# Mutating a nanobody against a DUF4437 protein

The target was a DUF4437 domain-containing protein from Halomonadaceae.

Target sequence: MVPYEAAEARFTPLYADNPNSPQISVLWGNPQTGPSAALFRFPLNYGGRFHSHSAAYHLSLMEETMKHWDEGQLEADVPIQTAGAYWYQPGGQLHSDNCLSEFCVAFVVFDGAIDSAYAD

Starting nanobody, numbered sequentially along the chain: EVQLLESGGGLVQPGGSLRLSCAASGRPLSDFIMAWFRQAPGKERELVSEIFGSGVINYADSVKGRFTISRDNSKNTLYLQMNSLKPEDTAVYYCNALLFTLDGAENYWGQGTLVTVSS

A model of the two together, with the target as the first chain:
């Protein structure tokens, strides 16, 4: 068992050389090659750009507040999600997110290797 | 230990082409998110292109359609094919390898290779 505080102490930037990068703390699996579970920490206002992942993911919001919306929805029209929220994101579908608080923490399980493809 | 060695930089005329190589040692390239970054004089280092373990590729808008990232796992080498080069592509180009583990992130950089597009 890994206590939550120990996992939070292992947050590292997801993207090299990006000071506004989300952070990741891997809990099990190998996010480069296959399924994994991790904590993610997002900074305020990180998001808004539509993107997709090859793999589907399951997300549980652990701390603070976020919005999540699909292509064709507006951020203004979707509800605010708070700790305890859950959503499933199918692979290959464009979606966007925004952290509305100073930071957000989510527990995420990806069904395969983690990637991102940004919409134009 | 993991090491990255870039090569293929040089002086080229506008409209020309170059192919950069990044030879990795110590660990298979397929273990990493591989990327090319560049740093022009007086500017911050910026992402040029990345390739994920899944094979998904992203390009910076400024290079899209002109540059192609690829890898050869049998040679443990990452490539950047640069076509239709412009003076604004002048920079030191860096290879980057990123891996996440239970103990944190492993982040490796090469020494860089200079690309100069002369006017």
């Amino acid at each position: 068992m890994v206590p939550y505080e120990a996992a939070e102490a292992r947050f590292t930037p997801l993207y090299a050389d990006n000071p506004n990068s989300p952070q990741i703390s891997v809990l099990w699996g190998n996010p480069q090659t296959g399924p994994s579970a991790a904590l993610f920490r997002f900074p305020l206002n990180y998001g808004g750009r539509f993107h997709s992942h090859s793999a589907a993911y399951h997300l549980s919001l652990m701390e603070e507040t976020m919005k999540h919306w699909d292509e064709g929805q507006l951020e203004a029209d979707v509800p605010i999600q708070t700790a305890g929220a859950y959503w499933y994101q199918p692979g290959g579908q464009l979606h966007s997110d925004n952290c509305l608080s100073e930071f957000c923490v989510a527990f995420v399980v990806f069904d395969g290797a983690i990637d991102s493809a940004y919409a134009d | 230990e993991v090491q990255l060695l870039e090569s293929g930089g040089g002086l080229v005329q506008p409209g020309g082409s170059l192919r950069l190589s990044c030879a990795a040692s110590g660990r298979p390239l397929s273990d990493f998110i591989m990327a090319w970054f560049r740093q022009a004089p007086g500017k911050e280092r910026e992402l040029v292109s990345e390739i994920f373990g899944s094979g998904v590729i992203n390009y910076a808008d400024s290079v899209k359609g002109r540059f192609t990232i690829s890898r050869d796992n049998s040679k443990n080498t990452l490539y950047l094919q640069m076509n239709s080069l412009k003076p604004e592509d002048t920079a030191v180009y860096y290879c980057n390898a990123l891996l996440f583990t239970l103990d944190g992130a492993e982040n490796y950089w090469g020494q860089g290779t200079l690309v100069t597009v002369s006017s």

None of these binders was made or tested, so every structure and binding effect here is a prediction.

## L102F/A105G

In the binder's CDR3, Leu102 lay against target Val26 and Leu27, and Ala105 against target Thr12. So here's the deal with L102F/A105G: it was predicted to bind about as well as the starting design, which remained the running best.

Phe102 kept both contacts and reached target Trp28, while the Gly105 backbone hydrogen-bonded to Thr12. That patch apparently had room for a ring, though the pair brought no net gain.

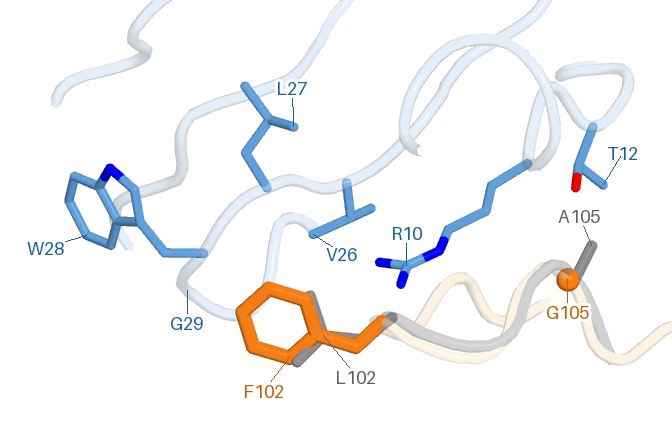
L102F/A105G near target Thr12, Val26, Leu27 and Trp28, with old side chains gray, new ones orange and target residues blue. Here and below, any dashes link polar atoms that lie close in one sampled model; only those that persist from model to model count as bonds in the text.

## F52I/L102I

The binder's Phe52, in CDR2, rested on target Asp115, and its Leu102 on target Val26 and Leu27. Versus the running best, F52I/L102I was predicted to bind far worse.

The mutant could not be placed reliably on the target. Both positions stayed hydrophobic, so shape may have mattered, but either mutation could have been responsible.

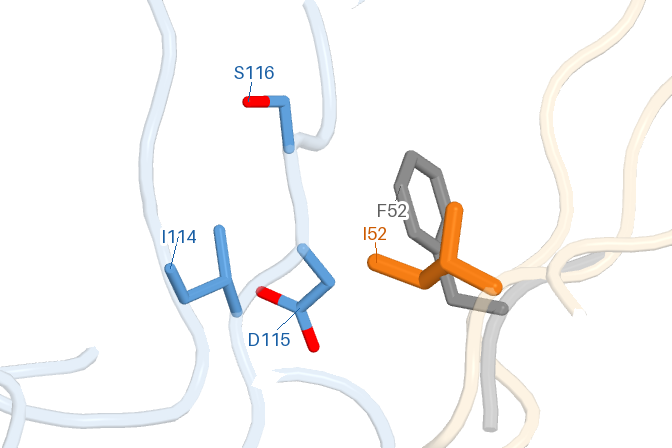
F52I beside target Ile114, Asp115 and Ser116, overlaid on the earlier pose.

## S30D/G53N

The binder's Ser30, in CDR1, had no consistent target contact, and its Gly53, in CDR2, only grazed target Gln32. Basically, S30D/G53N left predicted binding about where it was, and was not kept.

Asp30 still had no regular partner, while Asn53 hydrogen-bonded to Gln32. Elsewhere, the binder's Asp31 backbone bonded to Gln32 and its Phe37 and Glu50 engaged target Tyr15, but its Leu102 left target Val26. New hydrogen bonds may only have repaid the cost of displacing water.

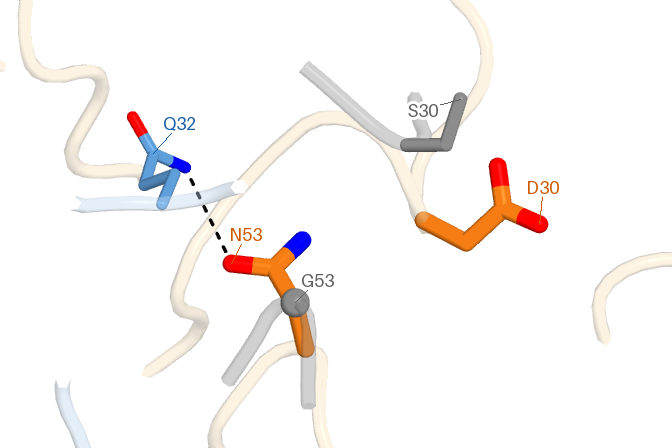
S30D/G53N, shown with target Gln32.

## D31Y/F52K

Here the binder's Asp31, a CDR1 residue just brushing target Gln32, changed along with Phe52, which lay against target Asp115. Carrying D31Y/F52K, the binder was predicted to interact far more weakly than the running best.

No convincing complex emerged. Lysine next to an aspartate looks attractive on paper, but both mutants lacking Phe52 fared badly, so its flat ring may have mattered more than charge. Tyr31 could also have contributed.

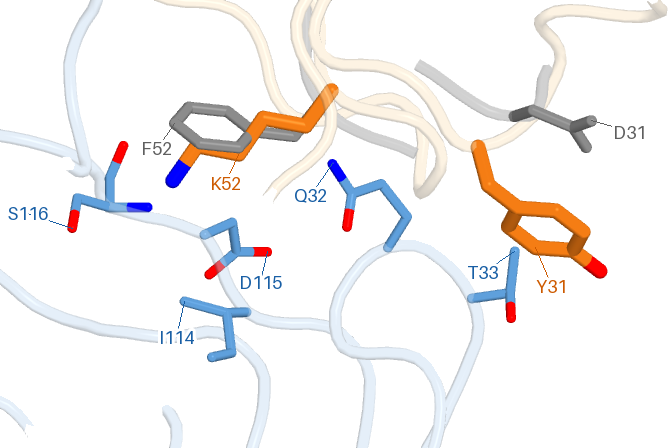
D31Y/F52K with target Gln32, Thr33 and Asp115, overlaid on the earlier pose.

## I33R/G53V

The binder's Ile33 in CDR1 and Gly53 in CDR2 each made only glancing contact with target Gln32. If I had to sum up the prediction for I33R/G53V in a word, it'd be "better", and this mutant became the running best.

Val53 settled against Gln32, while Arg33 only skimmed target Leu14, Tyr15 and Gln32. Valine plausibly filled space that glycine had left empty, though the pairing left the credit uncertain.

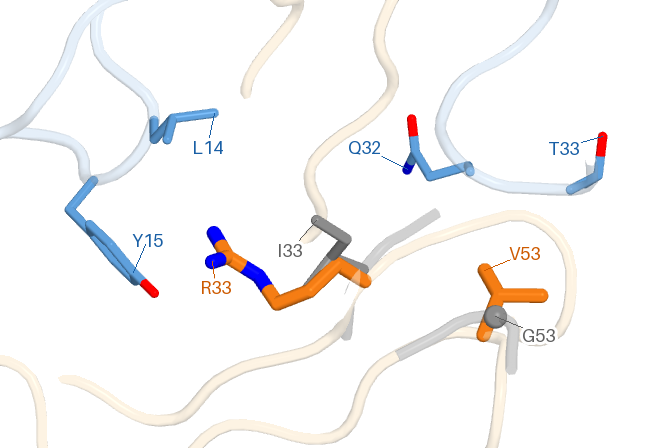
I33R/G53V among target Leu14, Tyr15, Gln32 and Thr33.

## F32S

The binder's Phe32, in CDR1, sat at the fringe of target Gln32. So here's the deal with F32S: predicted binding was about the same, and I33R/G53V remained the running best.

Ser32 was just as peripheral. The binder's Phe100 picked up target Val26 and its Asn107 met target Ala16, while its Leu102 lost Val26 and a backbone hydrogen bond to target Arg10. The ring at 32 seemed to add little to this interface.

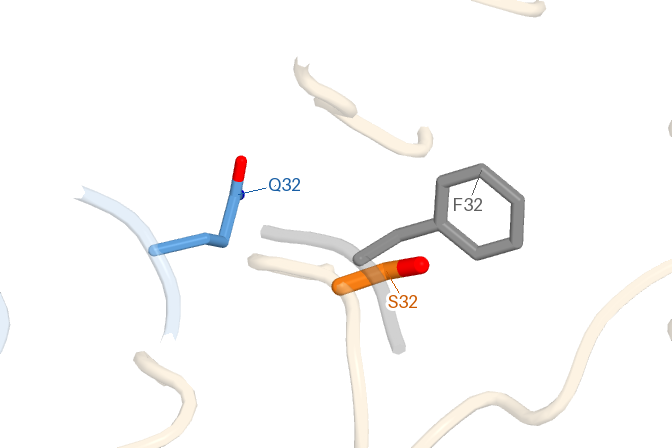
F32S next to target Gln32.

## D31F/N58D

The binder's Asp31 grazed target Gln32. Its Asn58, in CDR2, hydrogen-bonded to the backbone of target Ser116 and Tyr118 and also leaned on Tyr118. Versus the running best, D31F/N58D was expected to bind far worse.

Its position on the target was uncertain. Aspartate keeps asparagine's shape but lacks the amide NH2 that can donate to backbone carbonyls. That was one plausible cause, and another bulky aromatic at 31 was a second.

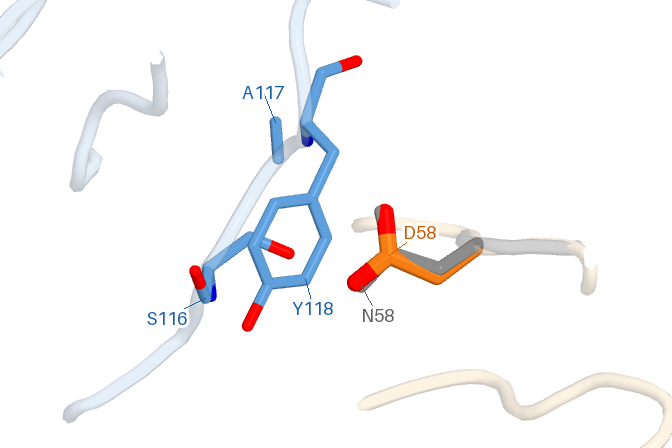
N58D beside target Ser116, Ala117 and Tyr118, overlaid on the earlier pose.

## R33L

The binder's Arg33 had only light contact with target Leu14, Tyr15 and Gln32. Basically, R33L pushed predicted binding neither up nor down, so arginine stayed.

Leu33 merely brushed Gln32. The binder gained contacts from Phe37 to target Ala16 and from Leu99 to Gln32, plus a salt bridge from Lys64 to target Asp120, while its Phe100 stopped pressing against Gln32. Arginine looked dispensable, which pointed toward Val53 as the useful half of I33R/G53V without proving it.

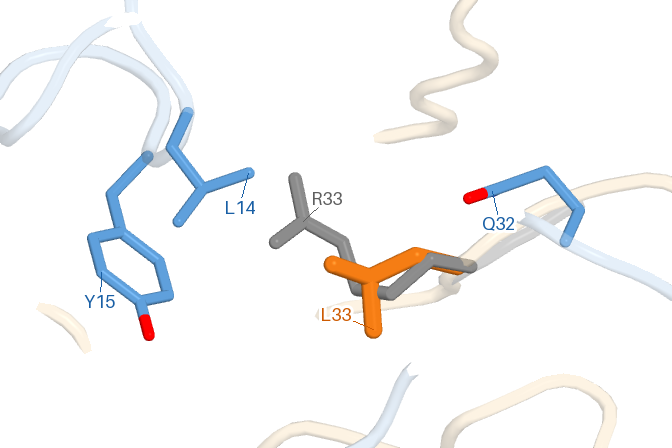
R33L near target Leu14, Tyr15 and Gln32.

## E50K/F100R

The binder's Glu50, in CDR2, lay against target Tyr15. Its Phe100, in CDR3, nestled among target Leu14, Ile24, Pro31 and Gln32, with a backbone hydrogen bond to Gln32. Carrying E50K/F100R, the binder formed a far weaker predicted interaction than the running best.

No dependable binding mode was found. Arginine would put a charge into a mostly greasy pocket, which was probably costly, although the charge reversal at 50 could also have hurt.

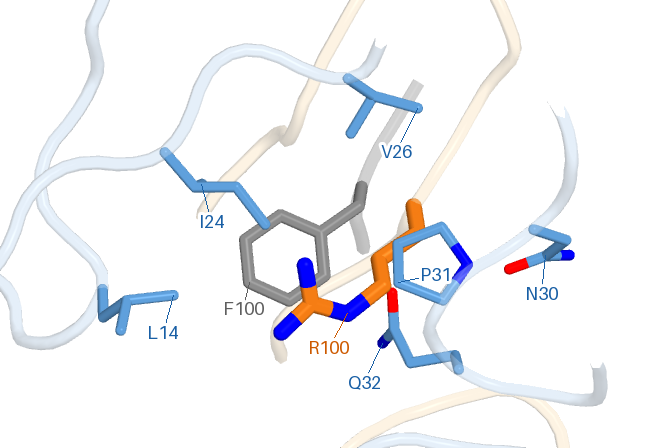
F100R among target Leu14, Ile24, Pro31 and Gln32, overlaid on the earlier pose.

## N58L/F100N

This mutant replaced the binder's Asn58, bonded to the backbone of target Ser116 and Tyr118, and its Phe100, seated by target Leu14, Ile24 and Pro31. If I had to sum up the prediction for N58L/F100N, it'd be "much worse".

The complex could not be modelled with confidence. Leucine's side chain cannot hydrogen-bond, and asparagine offers little hydrophobic surface, so each site likely received the chemistry that suited the other.

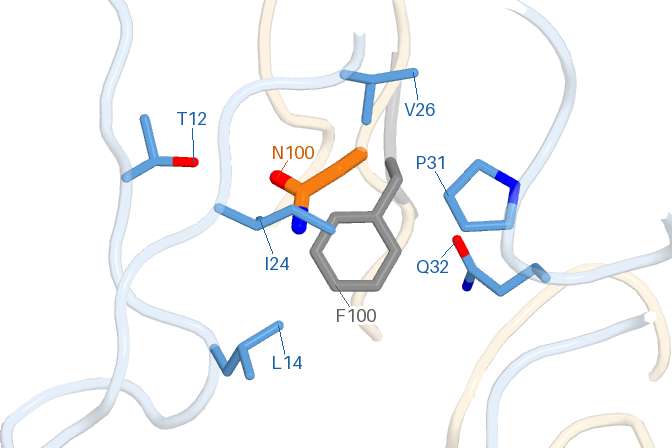
F100N with target Leu14, Ile24, Val26 and Pro31, overlaid on the earlier pose.

## L99Y

The binder's Leu99, in CDR3, made slight contact with target Gln32. So here's the deal with L99Y: it was computed to bind about equally well, and was not carried forward.

Tyr99 lay against Gln32 and hydrogen-bonded to target Asn30, and the binder's Ala105 met target Thr12. These contacts did not explain the flat result.

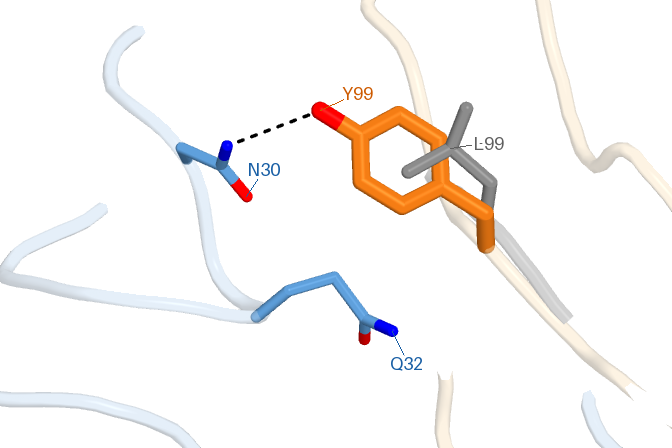
L99Y beside target Asn30 and Gln32.

## E50Q/V56L

In the binder's CDR2, Glu50 touched target Tyr15, and Val56 sat against target Asp115 and Ala117. Versus the running best, E50Q/V56L was predicted to bind far worse.

Leu56 kept both partners, but Gln50 held no lasting contact. The binder's framework Asp61 lost its salt bridge to target Arg49, while its Asn107 gained target Ala16. Both mutants that removed the acid at 50 did poorly, so that charge may have mattered, though the larger leucine could also have shifted the fit.

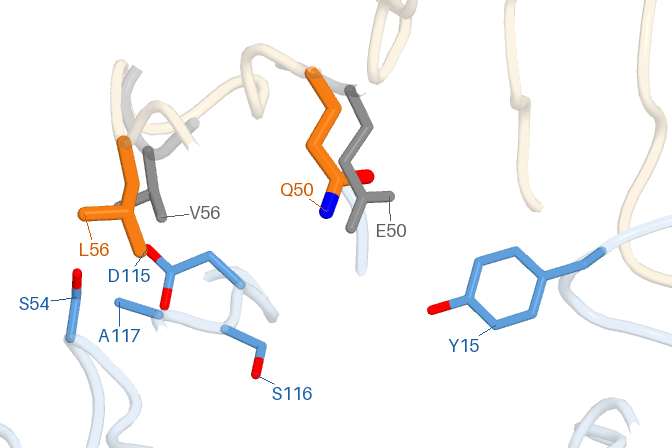
E50Q/V56L with target Tyr15, Asp115, Ser116 and Ala117.

## F100D/T101Y

In the binder's CDR3, Phe100 occupied the pocket at target Leu14, Ile24 and Pro31, and Thr101 skimmed target Val26. Basically, F100D/T101Y pushed predicted binding sharply downward.

The mutant found no credible placement. Burying a carboxylate among nonpolar side chains is expensive, making Asp100 the likelier cause, although Tyr101 was never tried alone.

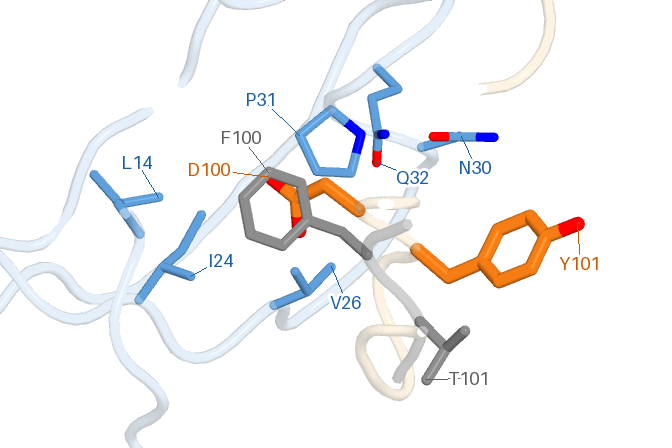
F100D/T101Y near target Leu14, Ile24, Val26 and Pro31, overlaid on the earlier pose.

## L98H/F100K

The binder's Leu98, also in CDR3, hydrogen-bonded through its backbone to target Gln32, as did the pocket-filling Phe100. Carrying L98H/F100K, the binder was expected to hold the target far more weakly than the running best.

The modelled arrangement was unreliable. Lysine fitted the emerging pattern that polar or charged groups suited this pocket poorly, though His98 might also have disturbed the loop.

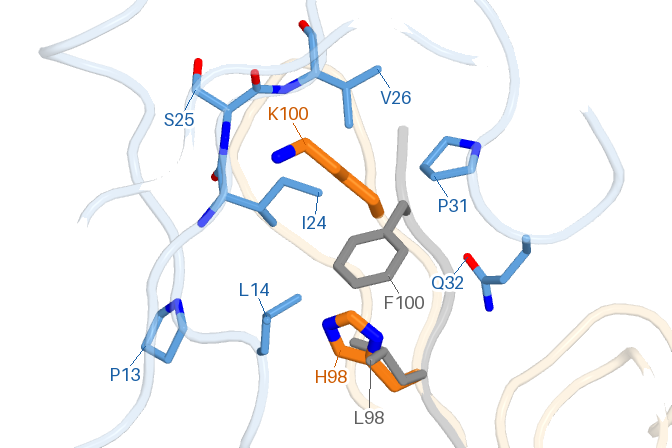
L98H/F100K with target Leu14, Ile24, Pro31 and Gln32, overlaid on the earlier pose.

## N58E

This time only the binder's Asn58 changed, the residue bonded to the backbone of target Ser116 and Tyr118. If I had to sum up N58E, the predicted verdict would be "far worse".

There was no trustworthy complex to inspect, but one mutation had been enough. Glutamate, like aspartate and leucine before it, lacks a side-chain hydrogen-bond donor, suggesting that this stretch of target backbone needed one.

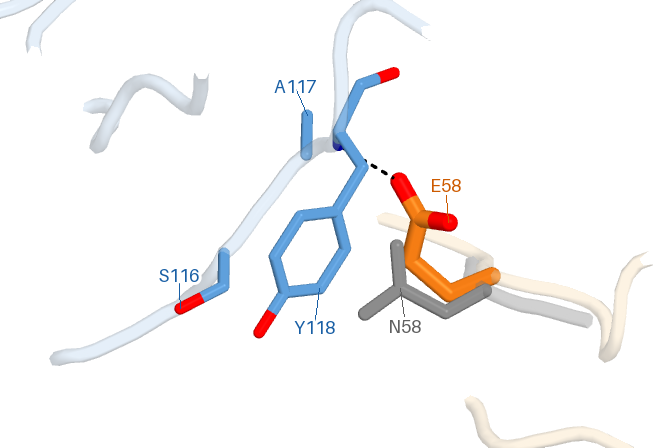
N58E beside target Ser116, Ala117 and Tyr118.

## F100I

The binder's Phe100, in contact with target Leu14, Ile24, Pro31 and Gln32, was now changed on its own. So here's the deal with F100I: it was predicted to bind far better, and became the running best.

Ile100 kept those neighbors and the backbone hydrogen bond to Gln32. The binder's Ala105 now lay against Leu14, its Asn107 hydrogen-bonded to the Leu14 backbone, and its Ser54 sat snugly against target Asp115. Unlike the polar replacements, isoleucine kept the pocket greasy, and its smaller size probably let the surrounding loop settle closer.

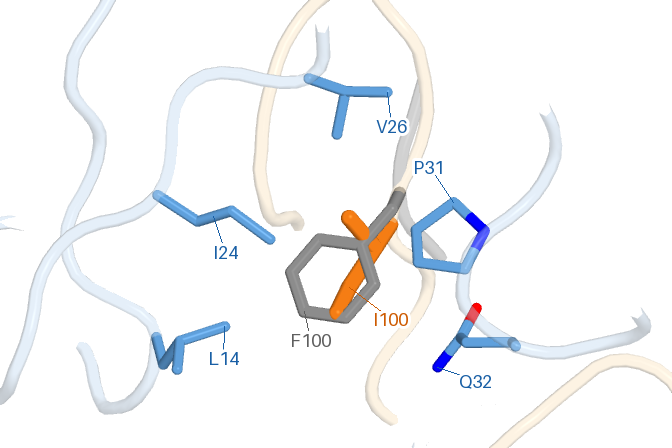
F100I among target Leu14, Ile24, Val26, Pro31 and Gln32.

## The overall best design

The best design carried I33R/G53V/F100I. It was predicted to bind far better than the start, with a confidently modelled interface.

Final sequence: EVQLLESGGGLVQPGGSLRLSCAASGRPLSDFRMAWFRQAPGKERELVSEIFVSGVINYADSVKGRFTISRDNSKNTLYLQMNSLKPEDTAVYYCNALLITLDGAENYWGQGTLVTVSS

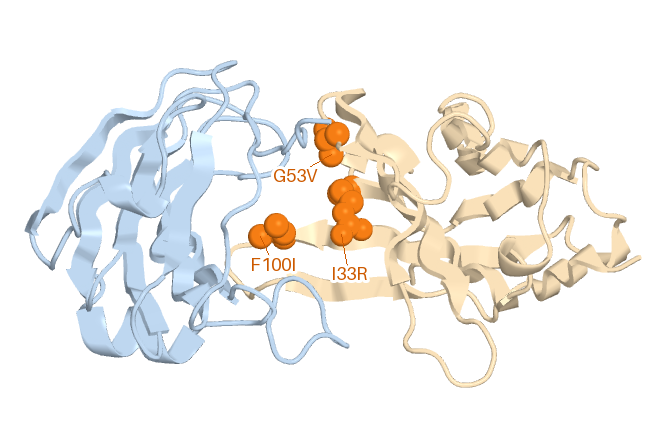
The whole final complex, with the target pale blue, the binder pale orange and the mutated side chains as orange spheres.

## What this target wants from a binder

The predictions favored a compact hydrophobe at binder position 100, facing target Leu14, Ile24 and Pro31, with isoleucine well ahead of phenylalanine. Target Gln32 was a hub, bonding to the binder's backbone at 98 and 100 and touching Val53, the likely source of the earlier gain.

Along target Asp115 to Tyr118, the predictions favored keeping the binder's Asn58 for backbone hydrogen bonds and, less certainly, its Phe52 ring and small Val56, with its Ser54 bonding to Asp115. Salt bridges from binder Arg45 to target Asp17 and from binder Asp61 to target Arg49 also featured, but neither binder residue was mutated.

Binder positions 30, 32, 33 and 99 tolerated the changes tried, and added contacts alone did not ensure better predicted binding. The clearest thing to avoid was replacing Asn58 with a side chain unable to donate a hydrogen bond. Polar or charged residues at 100, aromatics at 31, and loss of Phe52 or Glu50 were also disfavored, though always alongside a second mutation.